A tryptophan on one helix of the target, a DUF3658 domain-containing protein from an unclassified Acidovorax, marked the site for this 115-residue nanobody. All structures and binding outcomes described here were computed, and none was measured.

Target sequence: MKQEEAAALYEIYERALAVLSEAEPVIQALPDDEERRSAFRSHGEVIVKVLSSLRAPLVREYPALDTSSPAEDEPDTLLDPEEQEVVNRLTPEQIQRIDAQLLADCAAGWWRKSARIVGTAWQVLSKELPDVPVGFYAQRVMALAEAGSLEAQGNLHYMRFSEVRLPRGAESP

Starting nanobody: QLQLVESGGGLVQAGGSMRLSCAASRNIENYIFGWHRQAPGKQRELVAKISGTTARYADSVKGRFTISRDNTKNTVYLQMNSLKVEDTAVYYCAAIYIFDWGRYWGQGTQVTVSS

Modelled complex:
Amino acid sequence: MKQEEAAALYEIYERALAVLSEAEPVIQALPDDEERRSAFRSHGEVIVKVLSSLRAPLVREYPALDTSSPAEDEPDTLLDPEEQEVVNRLTPEQIQRIDAQLLADCAAGWWRKSARIVGTAWQVLSKELPDVPVGFYAQRVMALAEAGSLEAQGNLHYMRFSEVRLPRGAESP
Amino acid sequence: QLQLVESGGGLVQAGGSMRLSCAASRNIENYIFGWHRQAPGKQRELVAKISGTTARYADSVKGRFTISRDNTKNTVYLQMNSLKVEDTAVYYCAAIYIFDWGRYWGQGTQVTVSS
Repeated sequence: MKQEEAAALYEIYERALAVLSEAEPVIQALPDDEERRSAFRSHGEVIVKVLSSLRAPLVREYPALDTSSPAEDEPDTLLDPEEQEVVNRLTPEQIQRIDAQLLADCAAGWWRKSARIVGTAWQVLSKELPDVPVGFYAQRVMALAEAGSLEAQGNLHYMRFSEVRLPRGAESP
Repeated sequence: QLQLVESGGGLVQAGGSMRLSCAASRNIENYIFGWHRQAPGKQRELVAKISGTTARYADSVKGRFTISRDNTKNTVYLQMNSLKVEDTAVYYCAAIYIFDWGRYWGQGTQVTVSS
């Protein structure tokens, strides 16, 4: 599909979504709580289908068409000030524990998504280190790659767009 | 596929309170949730997020807003107290699946704070 054709469809779908959004105040005004929640759920299912089946394929082919949100422009490694304060209090032992878990989830021989490695390690450690932000885990993947403990490809600031693996001969951390 | 539907928005007087709900279509245990807002002419901004049981807030709402989750009801809440005219925006529920970082958005709900 040519970019001009995709842009025309994208505009049509955006107008359809805008029209569908006009139903939201009407649904919000329903007096019965259960009926209102059910109507919002059904309405949301239609919106998601338009987004996932009609709009998303156009954006995958032509990312410049995406006007929905800049949320994916920020690096996954970015910490807010409160998160940075938590990280500033971590001991070297706690950081080593995080690094060990990240390495344990990697394989030699094939690439794994950085998002999978970070998410798994964060979940495993969530009771032991409940306040450590997931963005710090992403920073540790970068640090391990810089140190040569991981091989990396893609942009490590974006966990969906990068992969890591153990270097050859580093099978047992 | 995760679907998110916001509810609870509307018109409220300054100083008032309002509770937003985000109903999810499936179990939410392995998701991080956030509330974002977009005021007219401004970029969408993160208001609150909850990772497991740990909540974080934008400076502009600290002490006034509370995010919470109920995994048994597959629902996330934003309790908004001491509302200001500056809180007027479309509020969006967002979720991130922790194992692939896939992102999901609701369609938003309007909150209007009148003086």

At the start, the binder's Ile32, Ser51 and Ile98 lay against that tryptophan, Trp122. The binder's Lys49, Lys62 and Arg103 formed salt bridges with acidic target residues. Each variant was made from the working design, meaning the best nanobody up to that point.

Thr54Val, in CDR2, replaced a threonine that hydrogen-bonded to the backbone of target Pro130. According to the structural model, it increased binding, and it entered the working design. The pose shifted, and the valine only grazed target Pro130 and Asp131. A nonpolar group may suit the proline's surroundings, though such light contact hardly explains the gain.

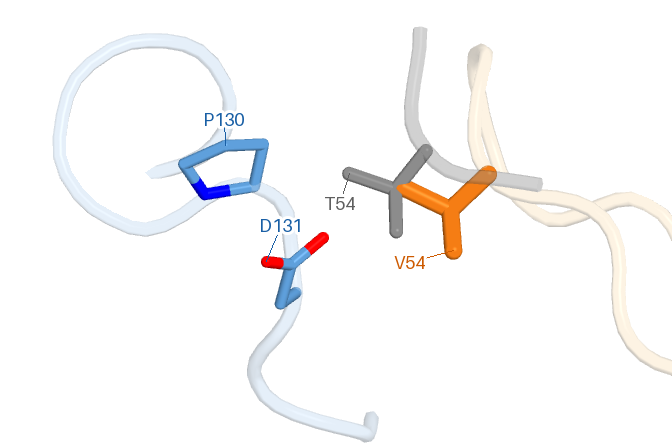
Thr54Val beside target Pro130 and Asp131, with the old side chain gray, the new one orange and target residues blue. Throughout, dashed lines are the polar contacts of just the one model drawn; some don't hold up in repeat predictions, and the text doesn't count them.

Arg56Ser and Arg103Asn were made together. Arg56, in CDR2, had rested against target Glu83 and hydrogen-bonded to the backbone of target Asp131, while Arg103, in CDR3, had paired with target Glu72. Predicted recognition was far poorer. No reliable pose emerged, perhaps because two positive charges facing an acidic surface were gone.

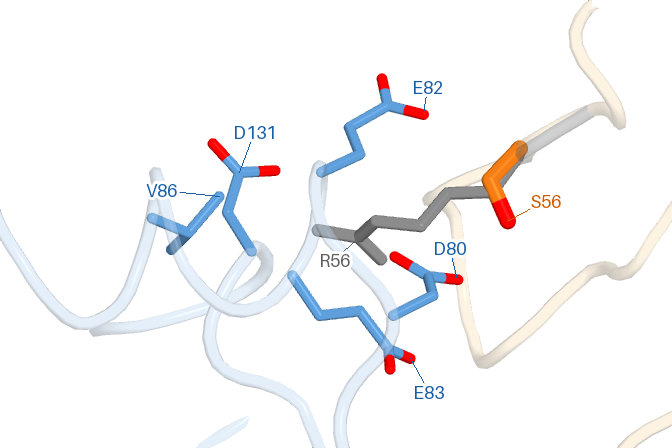
Arg56Ser overlaid on the earlier pose, with target Asp80, Glu82, Glu83, Val86 and Asp131.

Val54Asn put an amide where valine had brushed target Pro130 and Asp131. Modelled binding worsened sharply, and the nanobody could not be placed with confidence. With valine ahead of both threonine and asparagine, the position seemed to prefer a nonpolar side chain.

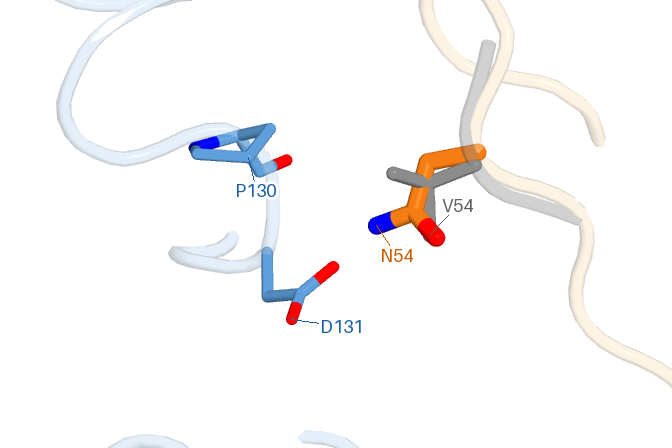
Val54Asn overlaid on the earlier pose, with target Pro130 and Asp131.

Ser51Asp changed the CDR2 serine lying against target Trp122. Predicted affinity went down. The aspartate sat near target Glu83, suggesting charge repulsion. In the shifted pose, the binder's Phe99 lost contact with target Arg116 and Gln123, while the binder's Gln1, Ile32 and Asp100 met target Glu14, Val134 and Leu51, respectively.

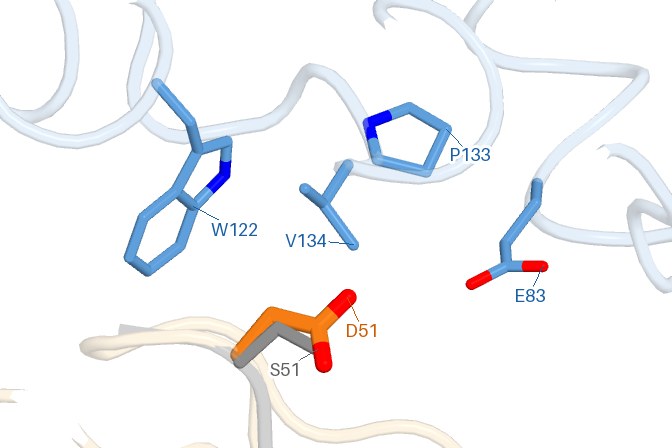
Ser51Asp in the new pose, with target Glu83, Trp122, Pro133 and Val134.

Ser51Ala altered the same serine, alongside Thr53Asp at a CDR2 position with no steady target contact. The computed verdict was neutral, and neither replacement was kept. The pose moved, but the alanine still met target Trp122 and the aspartate found no partner, so the serine hydroxyl appeared dispensable.

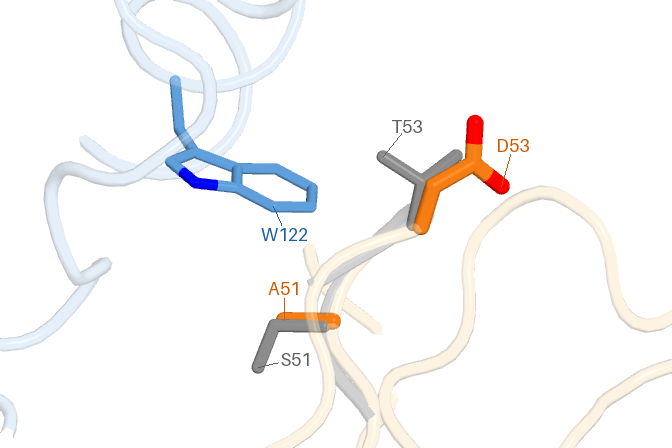
Ser51Ala and Thr53Asp in the new pose, with target Trp122.

Ile32Leu reshaped a CDR1 side chain that, in the working design, only skimmed target Val134. The variant showed essentially unchanged predicted binding and was set aside. The leucine settled against target Trp122 in an altered pose, possibly trading one modest hydrophobic contact for another.

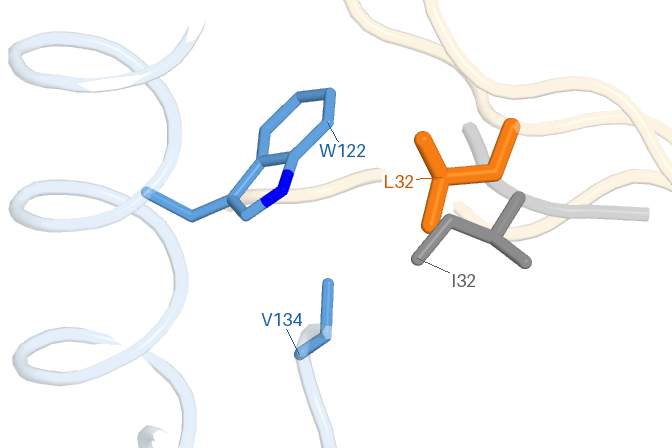
Ile32Leu with target Trp122 and Val134.

Arg103Lys exchanged the arginine paired with target Glu72 for another basic residue. In the model, this left binding about the same, and arginine stayed. After a change of pose, the lysine lay against target Ser69, which suggested that this particular salt bridge was not essential.

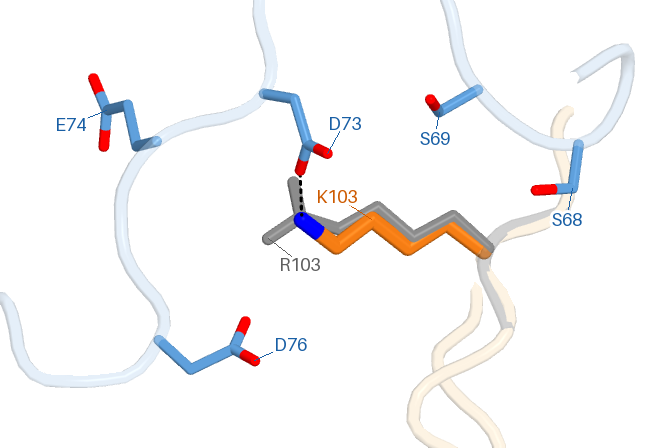
Arg103Lys in the new pose, with target Ser68, Ser69, Asp73, Glu74 and Asp76.

Gly52Met and Arg56Asn changed two CDR2 residues: a glycine at the edge of target Trp122 and the arginine spanning target Glu83 and Asp131. Recognition was predicted to be poorer. The methionine leaned on target Trp122, while the asparagine just reached target Glu82. Losing the arginine's contacts may have outweighed the added packing, but neither replacement was tried alone.

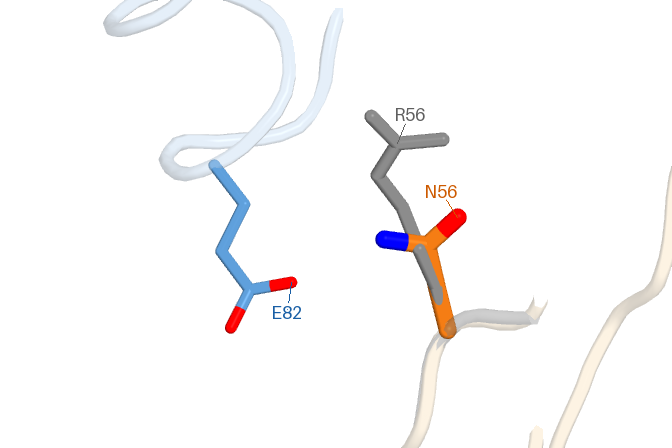
Arg56Asn in the new pose, with target Glu82.

Ile98Tyr placed an aromatic ring in CDR3, where isoleucine had sat against target Trp122. Computed binding worsened greatly. There was no dependable pose to inspect, but tyrosine may have been too bulky for the space beside the helix.

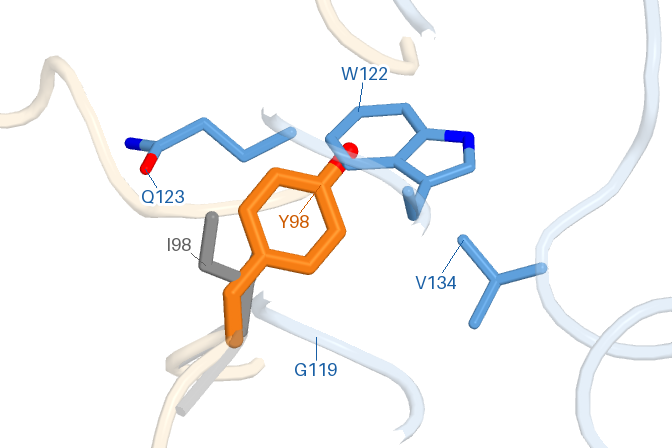
Ile98Tyr overlaid on the earlier pose, with target Gly119, Trp122, Gln123 and Val134.

Lys49Asn replaced the CDR2 lysine that formed a salt bridge with target Glu83. Expected affinity fell steeply, and the model settled on no convincing pose. The shorter, neutral asparagine probably lacked both the reach and the charge to engage the glutamate.

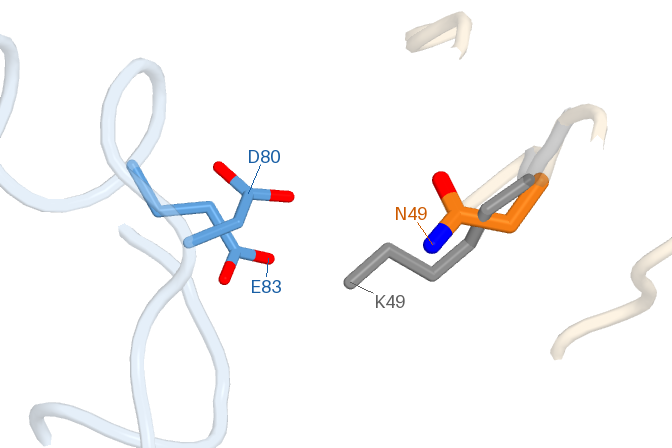
Lys49Asn overlaid on the earlier pose, with target Asp80 and Glu83.

Arg103Ile substituted a branched hydrocarbon for the arginine bridging to target Glu72. The prediction was unfavorable. The pose changed, and the isoleucine made no lasting target contact. Since lysine had been tolerated, positive charge or a long, flexible side chain seemed useful near this acidic stretch.

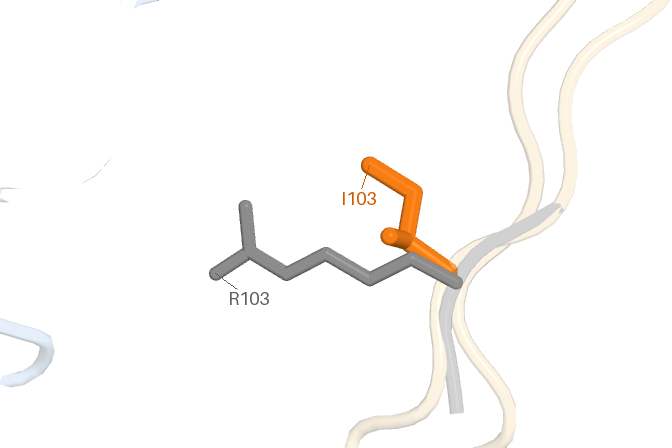
Arg103Ile in the new pose, with no target residue close enough to be drawn.

Asp100Leu replaced a CDR3 aspartate in faint contact with target Ala115 and Arg160. The variant showed much the same modelled binding and was not carried forward. The nanobody shifted and the leucine met target Leu17, suggesting that the position could accommodate quite different chemistries.

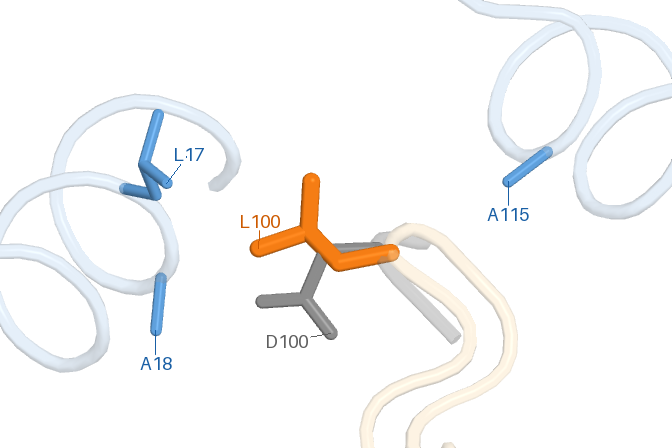
Asp100Leu in the new pose, with target Leu17, Ala18 and Ala115.

Gly102Glu added an acidic side chain where a CDR3 glycine had scarcely reached target Arg160. The model indicated increased binding, and the replacement joined the working design. In the adjusted pose, the glutamate formed a salt bridge with that arginine, the likely source of the gain.

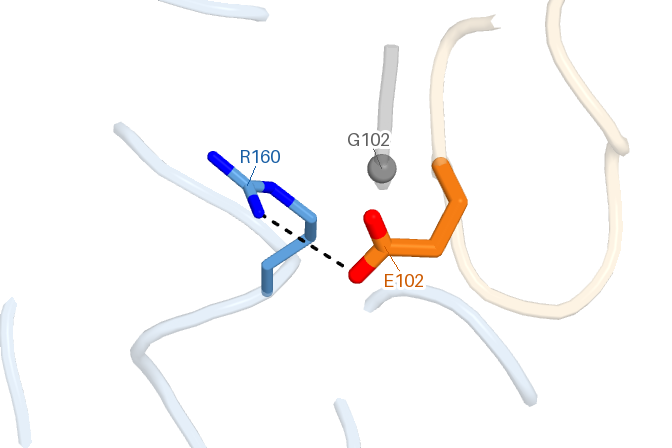
Gly102Glu with target Arg160.

Ile98Asn introduced a polar residue of similar size where isoleucine now contacted target Trp122 and Gln123. Predicted recognition was much poorer. The pose moved, and the asparagine kept only the tryptophan contact. Together with the tyrosine result, this suggested a need for both hydrophobicity and a particular shape.

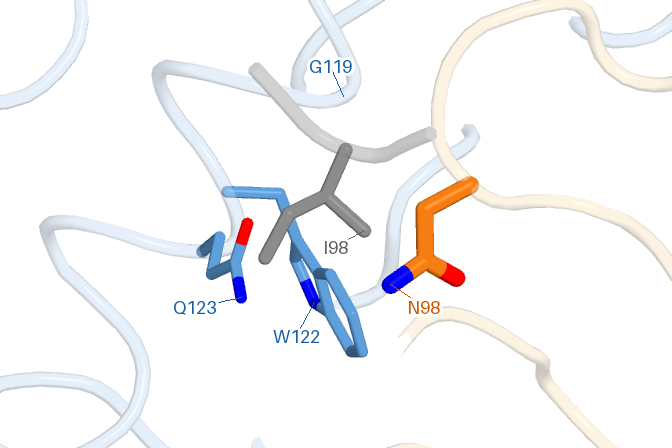
Ile98Asn with target Gly119, Trp122 and Gln123.

Ser51Ala was next combined with Ala55Pro in CDR2. The serine had lain against target Trp122, whereas the binder's Ala55 had no regular partner. Modelled binding improved, and both replacements entered the working design. The pose shifted, with Ala51 still on the tryptophan and Pro55 making no steady contact, so the contacts did not explain the gain. Proline may have stiffened the loop, but neither replacement was isolated.

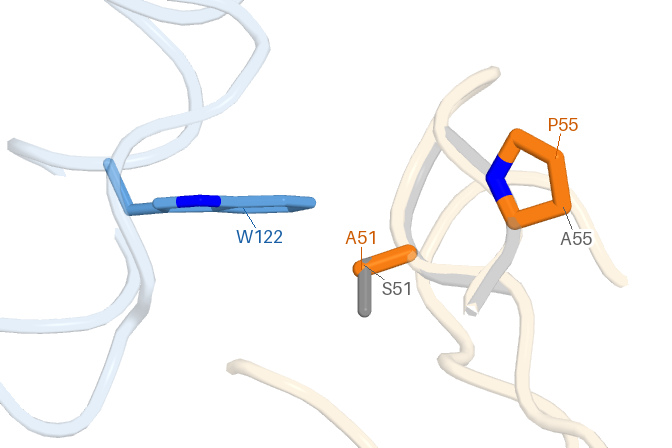
Ser51Ala and Ala55Pro in the new pose, with target Trp122.

Arg56Ser and Ile98Val shortened two side chains. The arginine had lain along target Glu82 and Glu83 and hydrogen-bonded to the backbone of target Asp131, and the isoleucine had touched target Trp122 and Gln123. Predicted affinity dropped a long way. In the resulting pose, the serine only brushed target Asp80 and Glu82, the valine retained just the tryptophan, and the binder's Val54 lost its packing against target Pro130. Either replacement could have contributed.

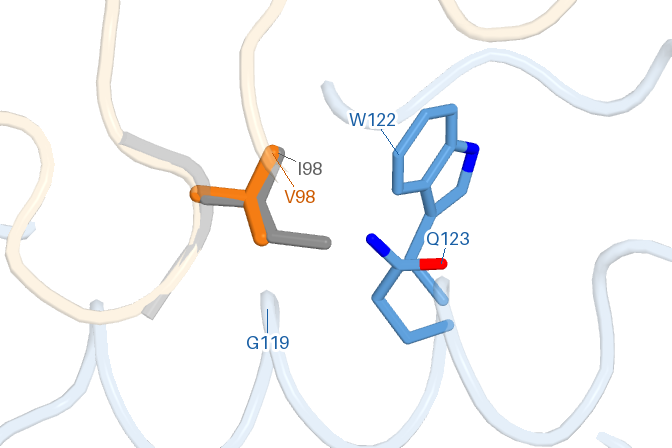
Ile98Val in the new pose, with target Gly119, Trp122 and Gln123.

Arg56Ser alone replaced the same arginine beside target Glu82, Glu83 and Asp131. The computed verdict was strongly unfavorable. The pose shifted, leaving the serine in marginal contact with target Asp80, probably because it lacked arginine's length and charge. This replacement was therefore enough for a large predicted loss, and the effect of Ile98Val remained unresolved.

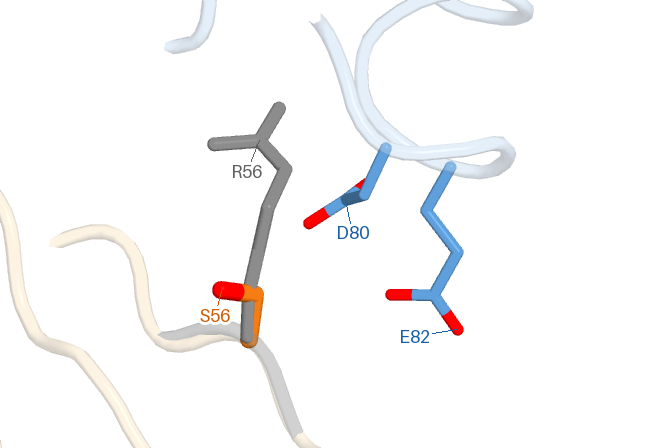
Arg56Ser in the new pose, with target Asp80 and Glu82.

The best design overall carried Ser51Ala, Thr54Val, Ala55Pro and Gly102Glu. Its predicted binding ranked far above that of the start, with moderate confidence in the modelled interface.

Final nanobody: QLQLVESGGGLVQAGGSMRLSCAASRNIENYIFGWHRQAPGKQRELVAKIAGTVPRYADSVKGRFTISRDNTKNTVYLQMNSLKVEDTAVYYCAAIYIFDWERYWGQGTQVTVSS

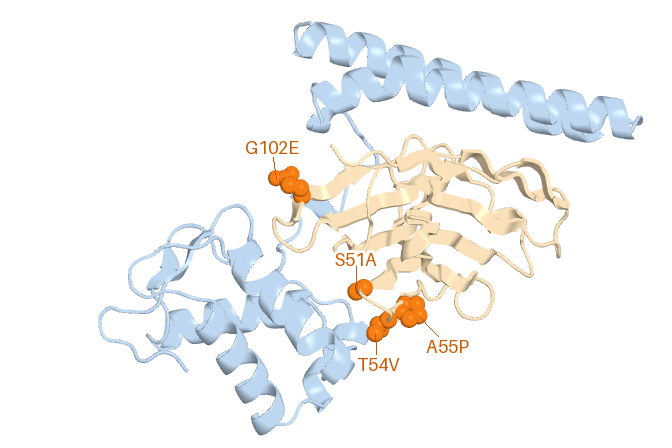
The whole final complex, with the target pale blue, the binder pale orange and side chains that differ from the start as orange spheres.

The predictions favored a binder that set nonpolar side chains against target Trp122 and matched the surrounding charges. On the binder, that meant isoleucine at 98, a small uncharged residue at 51, and valine at 54 beside target Pro130, with Pro55 supported only in combination with Ala51. It also meant long basic side chains at 49 and 56 facing the acidic patch around target Glu83, glutamate at 102 opposite target Arg160, and arginine or lysine at 103, although that position had no steady contact in the final model.

Other parts of that interface were never varied. The binder's Phe99 lay along target Arg116, Gly119 and Thr120, and its Trp101 hydrogen-bonded to target Asp76 while touching target Val134, Met159 and Arg160. Its Asn30 and Lys62 engaged target Gln123 and Glu82, respectively, and further framework residues met target Leu51, Arg55, Asp66 and Ser68.

The replacements tried at binder positions 32 and 100 made little predicted difference. The predictions argued against short neutral residues at 49 or 56, aspartate at 51, asparagine at 54, tyrosine or asparagine at 98, and isoleucine at 103.